# Substitutions in a nanobody designed against a SLOG family protein

The target was a SLOG family protein from *Bifidobacterium*.

Target sequence: MSDFRIIVTGGRTRSSAQDYIQLLDAFTRETDARYPGMRQLPVTIVQGGCPDGMDDWARVLAEECACKCETFLADWKKHGRAAGPIRNQAMADAGADLCLAFPSAGRSLGTWDMIRRACAAGIETRIYPEAAHE

Starting nanobody sequence: QVQLVESGGGLVQAGGSLRLSCAASGFTFSDSVIAWYRQAPGKEREWVAAIDARDGTTRYADSVKGRFTISRDNAKNTVYLQMNSLKPEDTAVYYCNVYDFPGGTLLAEYWGQGTQVTVSA

A model of the two together, with the target as the first chain:
């Protein structure tokens, strides 16, 4: 049986402990419903490889849950400004069962790009917006 | 007020064809991702096909590739699903789903009421 694949996408500035708690709550809600009581989850967390923000939190989550973690890196040298969207399309093309999205309250173009591509690929997508602050 | 109205369902014999329509009112599809889903009794809802209104790109579930075609009529603000070579396993309620992205961020997600497709042997 192949793993249940969850794309995690979100803003680079969503790096607070509260952001991690929001990710963890969303993740456990979905996995508890599907795998009640299971300690070793048949889940792969898929993320975009940014060194901070929600991609980083997704890698931390995978480590803490002992889940597989799949990273799709953008090739900025090869593609320049198109590297992000190309990486996002590759994530959608690889397929997933669920996308958990955490756009920043302000500018979050990469996250919204990933959401659109997930929707266009038939990947069920749940969106957790950041509350406006300042 | 936004509404999606599906039509074109019905009873058809195996091997036959139907064209489903999804007509929108209260917004236009210009910055939307439009999809068809289906749900058979006792089964989970299944994604069937999608069209990105921004660039016209289409995608299909493996189970329907080569038999179904999604298309759009901009003048009528309508999306179609042409279903050919229908099989009994295509029997389901078909739903139109729209994700509306004006300005690049998701404003809303909309669902139609569904239209029944029944394919008899």
């Amino acid at each position: 049986m192949s793993d249940f694949r969850i794309i995690v996408t979100g803003g680079r500035t969503r790096s607070s402990a509260q952001d991690y708690i929001q990710l963890l709550d969303a993740f456990t809600r979905e996995t508890d419903a599907r795998y009640p009581g299971m300690r070793q989850l048949p889940v792969t967390i898929v993320q975009g490889g940014c060194p901070d923000g929600m991609d980083d939190w997704a890698r931390v989550l995978a480590e803490e849950c002992a889940c597989k973690c799949e990273t799709f890196l953008a090739d900025w040298k090869k593609h320049g400004r198109a590297a992000g969207p190309i990486r996002n399309q590759a994530m959608a093309d690889a397929g997933a069962d669920l996308c958990l999205a955490f756009p920043s309250a302000g500018r979050s173009l990469g996250t919204w790009d990933m959401i659109r591509r997930a929707c266009a690929a038939g990947i069920e997508t749940r969106i957790y917006p950041e509350a406006a602050h300042e | 007020q936004v509404q999606l109205v599906e039509s074109g369902g019905g009873l058809v014999q195996a091997g036959g064809s139907l064209r489903l329509s999804c007509a929108a009112s209260g917004f236009t599809f210009s910055d939307s991702v439009i999809a068809w889903y289906r749900q058979a009794p006792g089964k989970e809802r299944e994604w069937v096909a999608a069209i990105d209104a921004r660039d016209g790109t289409t995608r299909y579930a493996d189970s329907v590739k080569g038999r179904f075609t999604i298309s759009r009529d901009n003048a009528k603000n309508t999306v179609y699903l042409q279903m050919n070579s229908l099989k009994p396993e295509d029997t389901a309620v078909y739903y139109c789903n729209v994700y509306d992205f004006p300005g690049g961020t998701l404003l809303a997600e909309y669902w139609g009421q569904g239209t029944q497709v029944t394919v008899s042997a």

All structures and outcomes were predicted computationally, and none was measured in the laboratory.

## 1. F101D

The substitution F101D, in the binder's CDR3, ranked lower than the starting design, which served as the first reference. Phe101 had rested against Ile115 and Arg116 on a target helix, whereas the mutant could not be placed with confidence. The loss of nonpolar surface probably outweighed any attraction between the aspartate and Arg116.

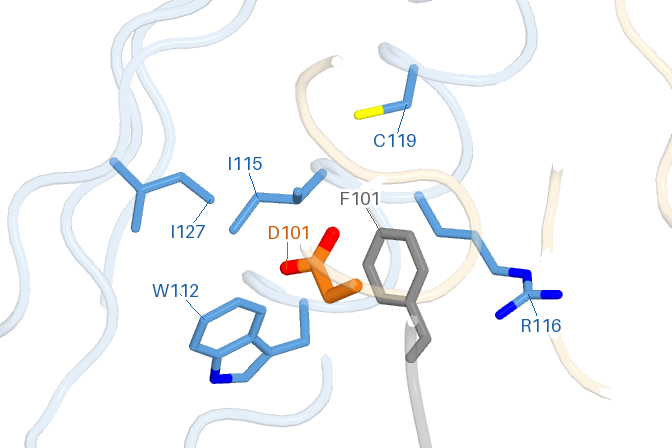
F101D laid onto the reference pose, with the old side chain gray, the new one orange, and target Trp112, Ile115, Arg116, Cys119 and Ile127 blue. Only one of the repeated predictions is pictured each time, with dashes for its possible hydrogen bonds; some don't hold up in repeat predictions, and the text doesn't count them.

## 2. F101W

At the same position, F101W produced a large predicted loss. Phenylalanine's contacts with target Ile115 and Arg116 gave way to an uncertain binding mode. Aromatic character alone was apparently insufficient, and the larger indole may not have fitted against the helix.

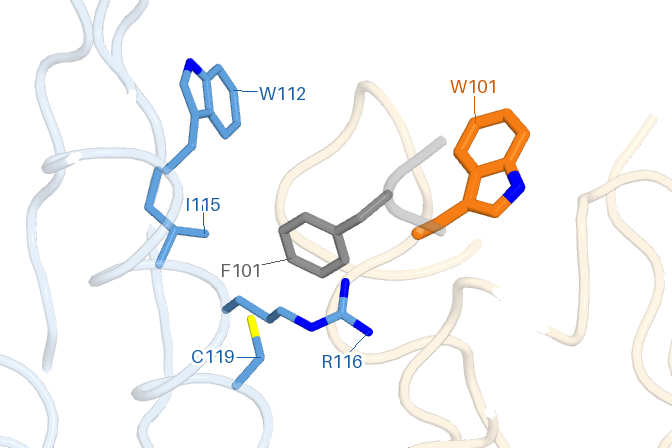
F101W overlaid on the reference pose, beside target Trp112, Ile115, Arg116 and Cys119.

## 3. Y99N

The CDR3 mutant Y99N was expected to be a much weaker binder than the reference. Tyr99 had lain against target Cys119, but no reliable complex emerged with asparagine, whose short, polar side chain may have been unable to reach that residue.

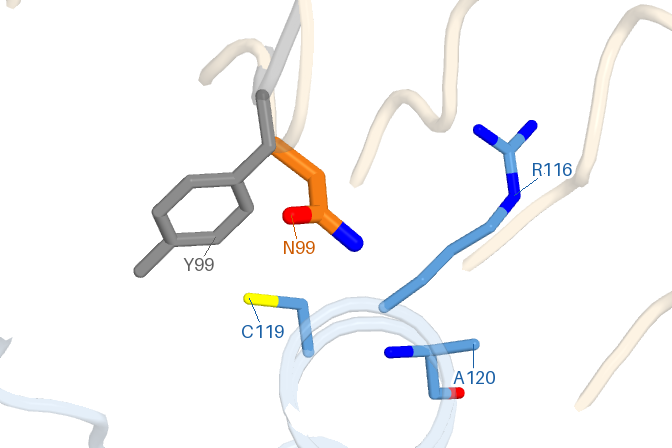
Y99N superimposed on the reference pose, with target Arg116, Cys119 and Ala120.

## 4. Y99G

Removing the side chain altogether, with Y99G, also ranked far lower. The binder's placement was again uncertain. Glycine offered nothing to replace tyrosine's contact with target Cys119 and may also have loosened the base of CDR3.

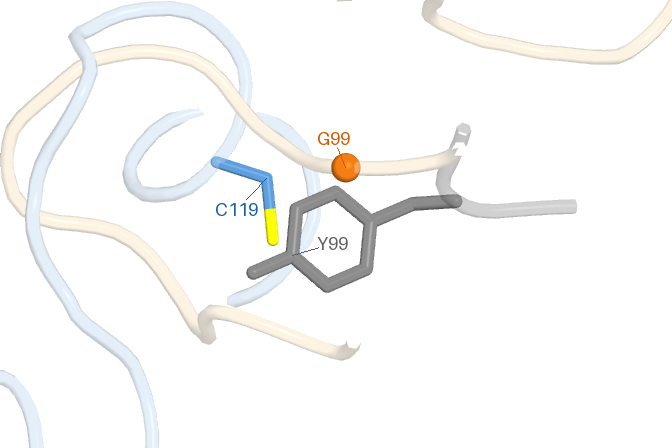
Y99G laid onto the reference pose, near target Cys119.

## 5. R54W

In CDR2, R54W was predicted to be harmful. The binder's Arg54 had touched target Arg116 while holding its positive charge near both Arg116 and Arg117. Tryptophan removed that potential repulsion, yet gave no dependable pose, perhaps because its rigid ring could not reproduce arginine's packing.

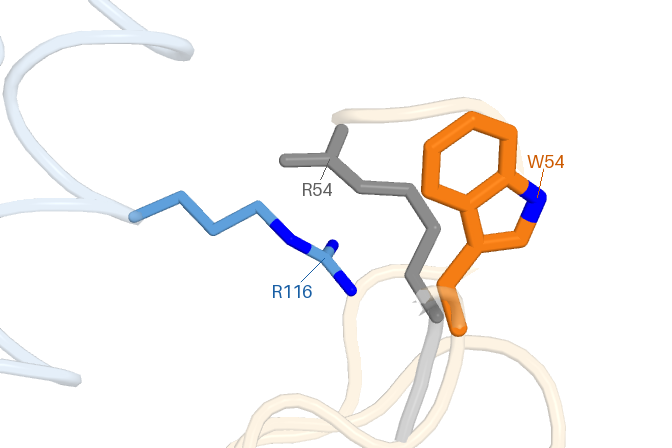
R54W beside target Arg116.

## 6. R54Y

The R54Y mutant likewise ranked below the reference. Tyrosine only grazed target Arg116, against which the original arginine had packed. This suggested that the close fit of a long, flexible side chain mattered more here than relief from neighbouring like charges.

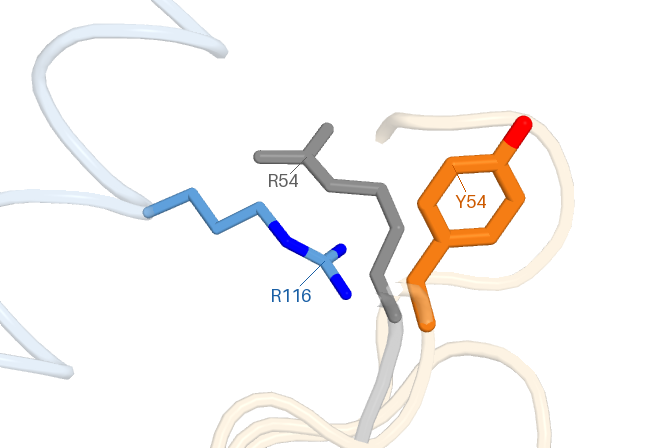
R54Y shown with target Arg116.

## 7. F101S

A large predicted loss followed from F101S in CDR3. No convincing complex was obtained, and serine was probably too small and polar to cover target Ile115 and Arg116 as phenylalanine had. Together with the aspartate and tryptophan mutants, this pointed to a need for both nonpolar surface and a particular size.

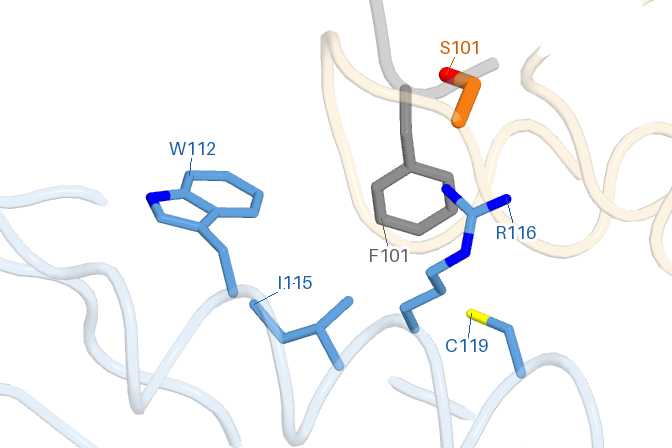
F101S overlaid on the reference pose, with target Trp112, Ile115, Arg116 and Cys119.

## 8. S32A

The CDR1 mutant S32A ranked higher and became the reference. Serine and alanine each made only glancing contact with target Arg116. Elsewhere, binder Val33 lost its contact with target Cys119, as did binder Leu106 with target Trp112. These changes did not explain the predicted gain, although removing the hydroxyl might have altered how CDR1 settled.

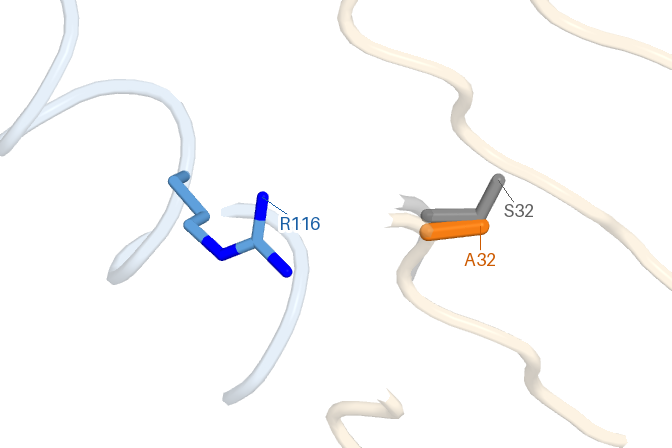
S32A near target Arg116.

## 9. T105I

Added to S32A, the CDR3 substitution T105I was predicted to be helpful and was carried into the new reference. Both threonine and isoleucine lay against target Trp112, and binder Leu106 now regained its contact with that residue. Isoleucine kept threonine's β-branched shape while replacing its hydroxyl with hydrocarbon, which plausibly suited the broad indole surface.

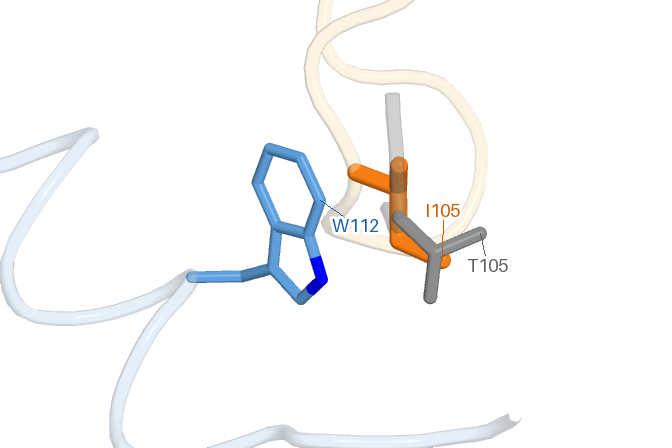
T105I beside target Trp112.

## 10. G103A

G103A, also in CDR3, ranked far below the updated reference. Neither residue touched the target consistently, so direct contacts offered no explanation. Glycine tolerates backbone angles that disfavor alanine, and the loop may have needed that freedom to present its nonpolar side chains.

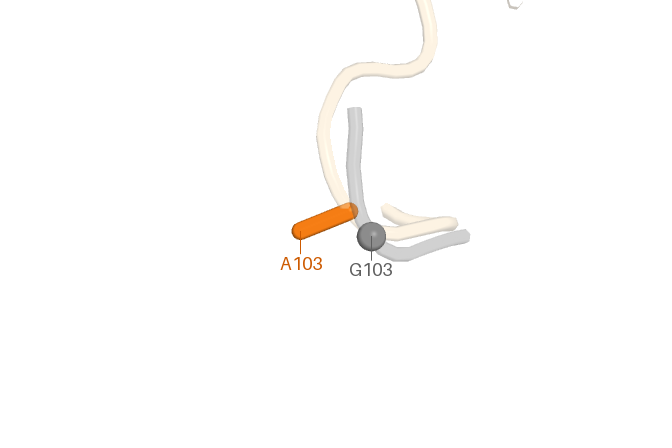
G103A, with no target residue close enough to be drawn.

## 11. A50F

With A50F in CDR2, the nanobody was expected to bind much more weakly. Ala50 had sat against target Ala120, whereas the mutant had no well-defined position on the target. A contact between two alanines probably left too little room for a phenyl ring.

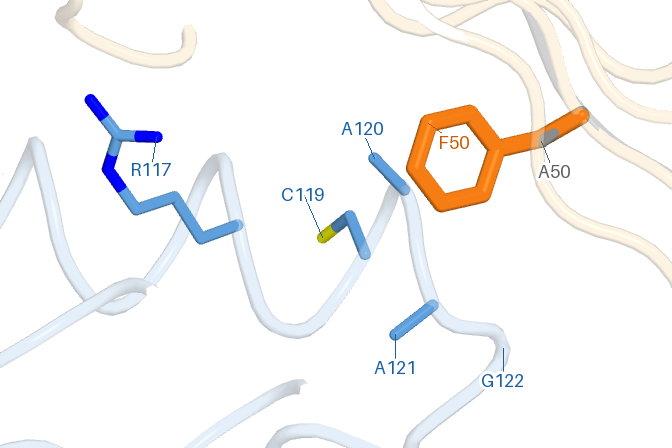
A50F laid onto the reference pose, among target Arg117, Cys119, Ala120, Ala121 and Gly122.

## 12. I105L

The CDR3 substitution I105L brought a predicted loss, so isoleucine was retained. Both isomers packed against target Trp112, and the contacts therefore did not account for the difference. Branching nearer the backbone may have given isoleucine a better fit or steadied the loop.

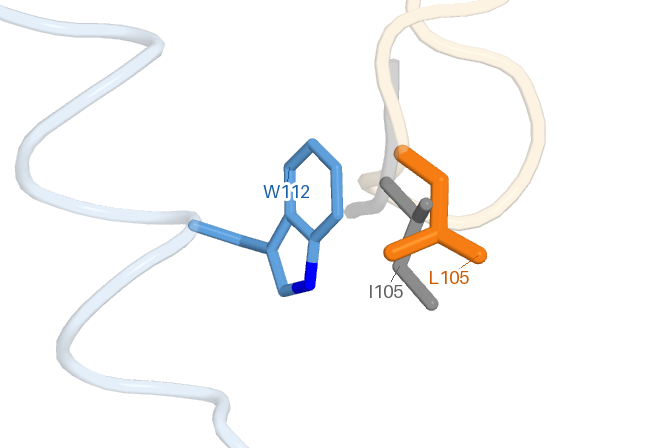
I105L next to target Trp112.

## 13. D52F

D52F, in CDR2, was predicted to be very harmful. Asp52 had formed a salt bridge with target Arg116, and with phenylalanine the complex could not be modelled reliably. Loss of the charge pair was a likely cause, though the added bulk may have contributed.

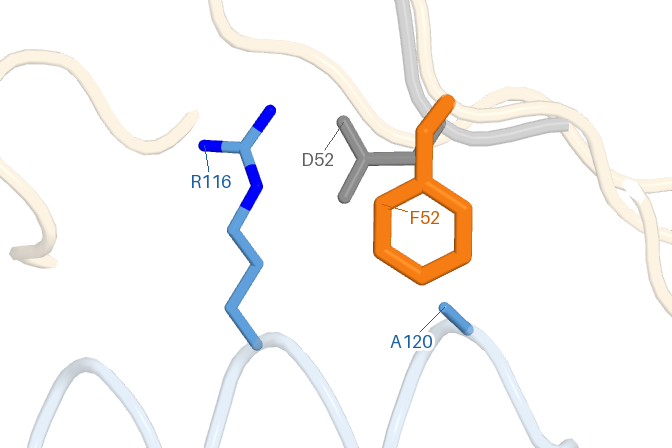
D52F superimposed on the reference pose, with target Arg116 and Ala120.

## 14. Y99K

The Y99K mutant ranked above the reference and replaced it, retaining S32A and T105I. At this CDR3 position, lysine lay against target Cys119, as tyrosine had. Its methylene chain presumably supplied the reach that asparagine and glycine lacked, making a ring unnecessary. The contacts did not reveal why it surpassed tyrosine.

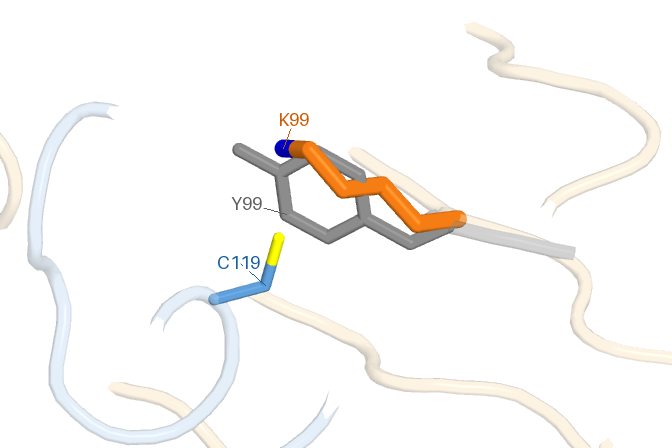
Y99K beside target Cys119.

## 15. E109K

The charge reversal E109K in CDR3 ranked far lower, leaving the reference unchanged. Glu109 had made no persistent contact with the target, yet the mutant's placement was unreliable, a result the contacts left unexplained. Lysine may have disturbed interactions within the binder or added unfavorable positive charge toward an arginine-bearing surface.

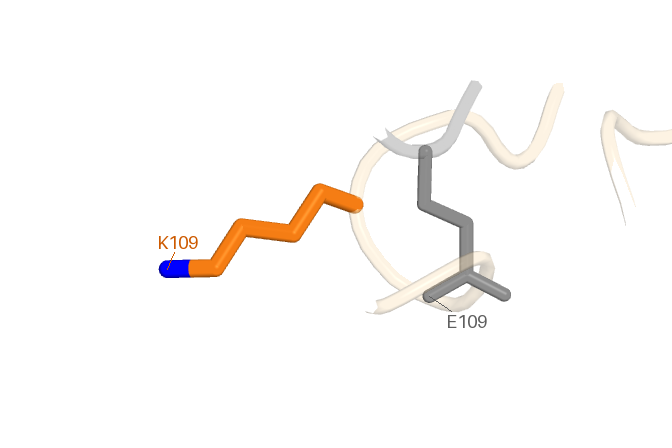
E109K laid onto the reference pose, with no target residue near enough to appear.

## The final design and the target's preferences

The best design combined S32A, Y99K and T105I, and ranked far higher than the starting nanobody.

Final sequence: QVQLVESGGGLVQAGGSLRLSCAASGFTFSDAVIAWYRQAPGKEREWVAAIDARDGTTRYADSVKGRFTISRDNAKNTVYLQMNSLKPEDTAVYYCNVKDFPGGILLAEYWGQGTQVTVSA

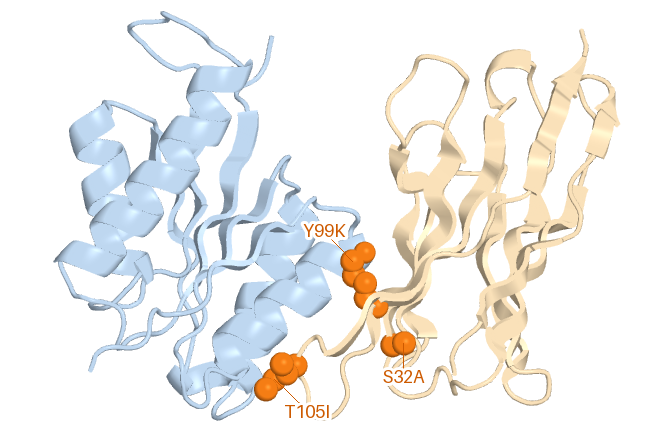
The whole final complex, with the target pale blue, the binder pale orange and the side chains that differed from the start as orange spheres.

The final interface was confidently predicted and centred on target Arg116. This residue formed salt bridges with binder Asp31 and Asp52, hydrogen-bonded to the backbone of Ala32, and was flanked by Val33, Arg54 and Phe101. The Asp31 and Ala32 bonds, absent at the start, could not be assigned to one substitution. Binder Arg59 paired with target Asp93, and framework Trp47 covered target Ala121 and Gly122, although neither binder position was varied.

Overall, the predictions favored a binder that offered acidic partners to target Arg116 and closely fitted nonpolar surface along its helix. In CDR3, this meant phenylalanine at 101 against target Ile115 and Arg116, isoleucine at 105 alongside Leu106 against target Trp112, and a long side chain at 99 against target Cys119, with lysine the best tried. Elsewhere in the binder, they favored alanine at 32 and 50, aspartate at 52 and arginine at 54. They disfavored aromatic replacements at 50, 52 and 54, short side chains at 99, and either small polar residues or tryptophan at 101. They also argued for preserving Gly103 and Glu109, even though neither made steady contact with the target.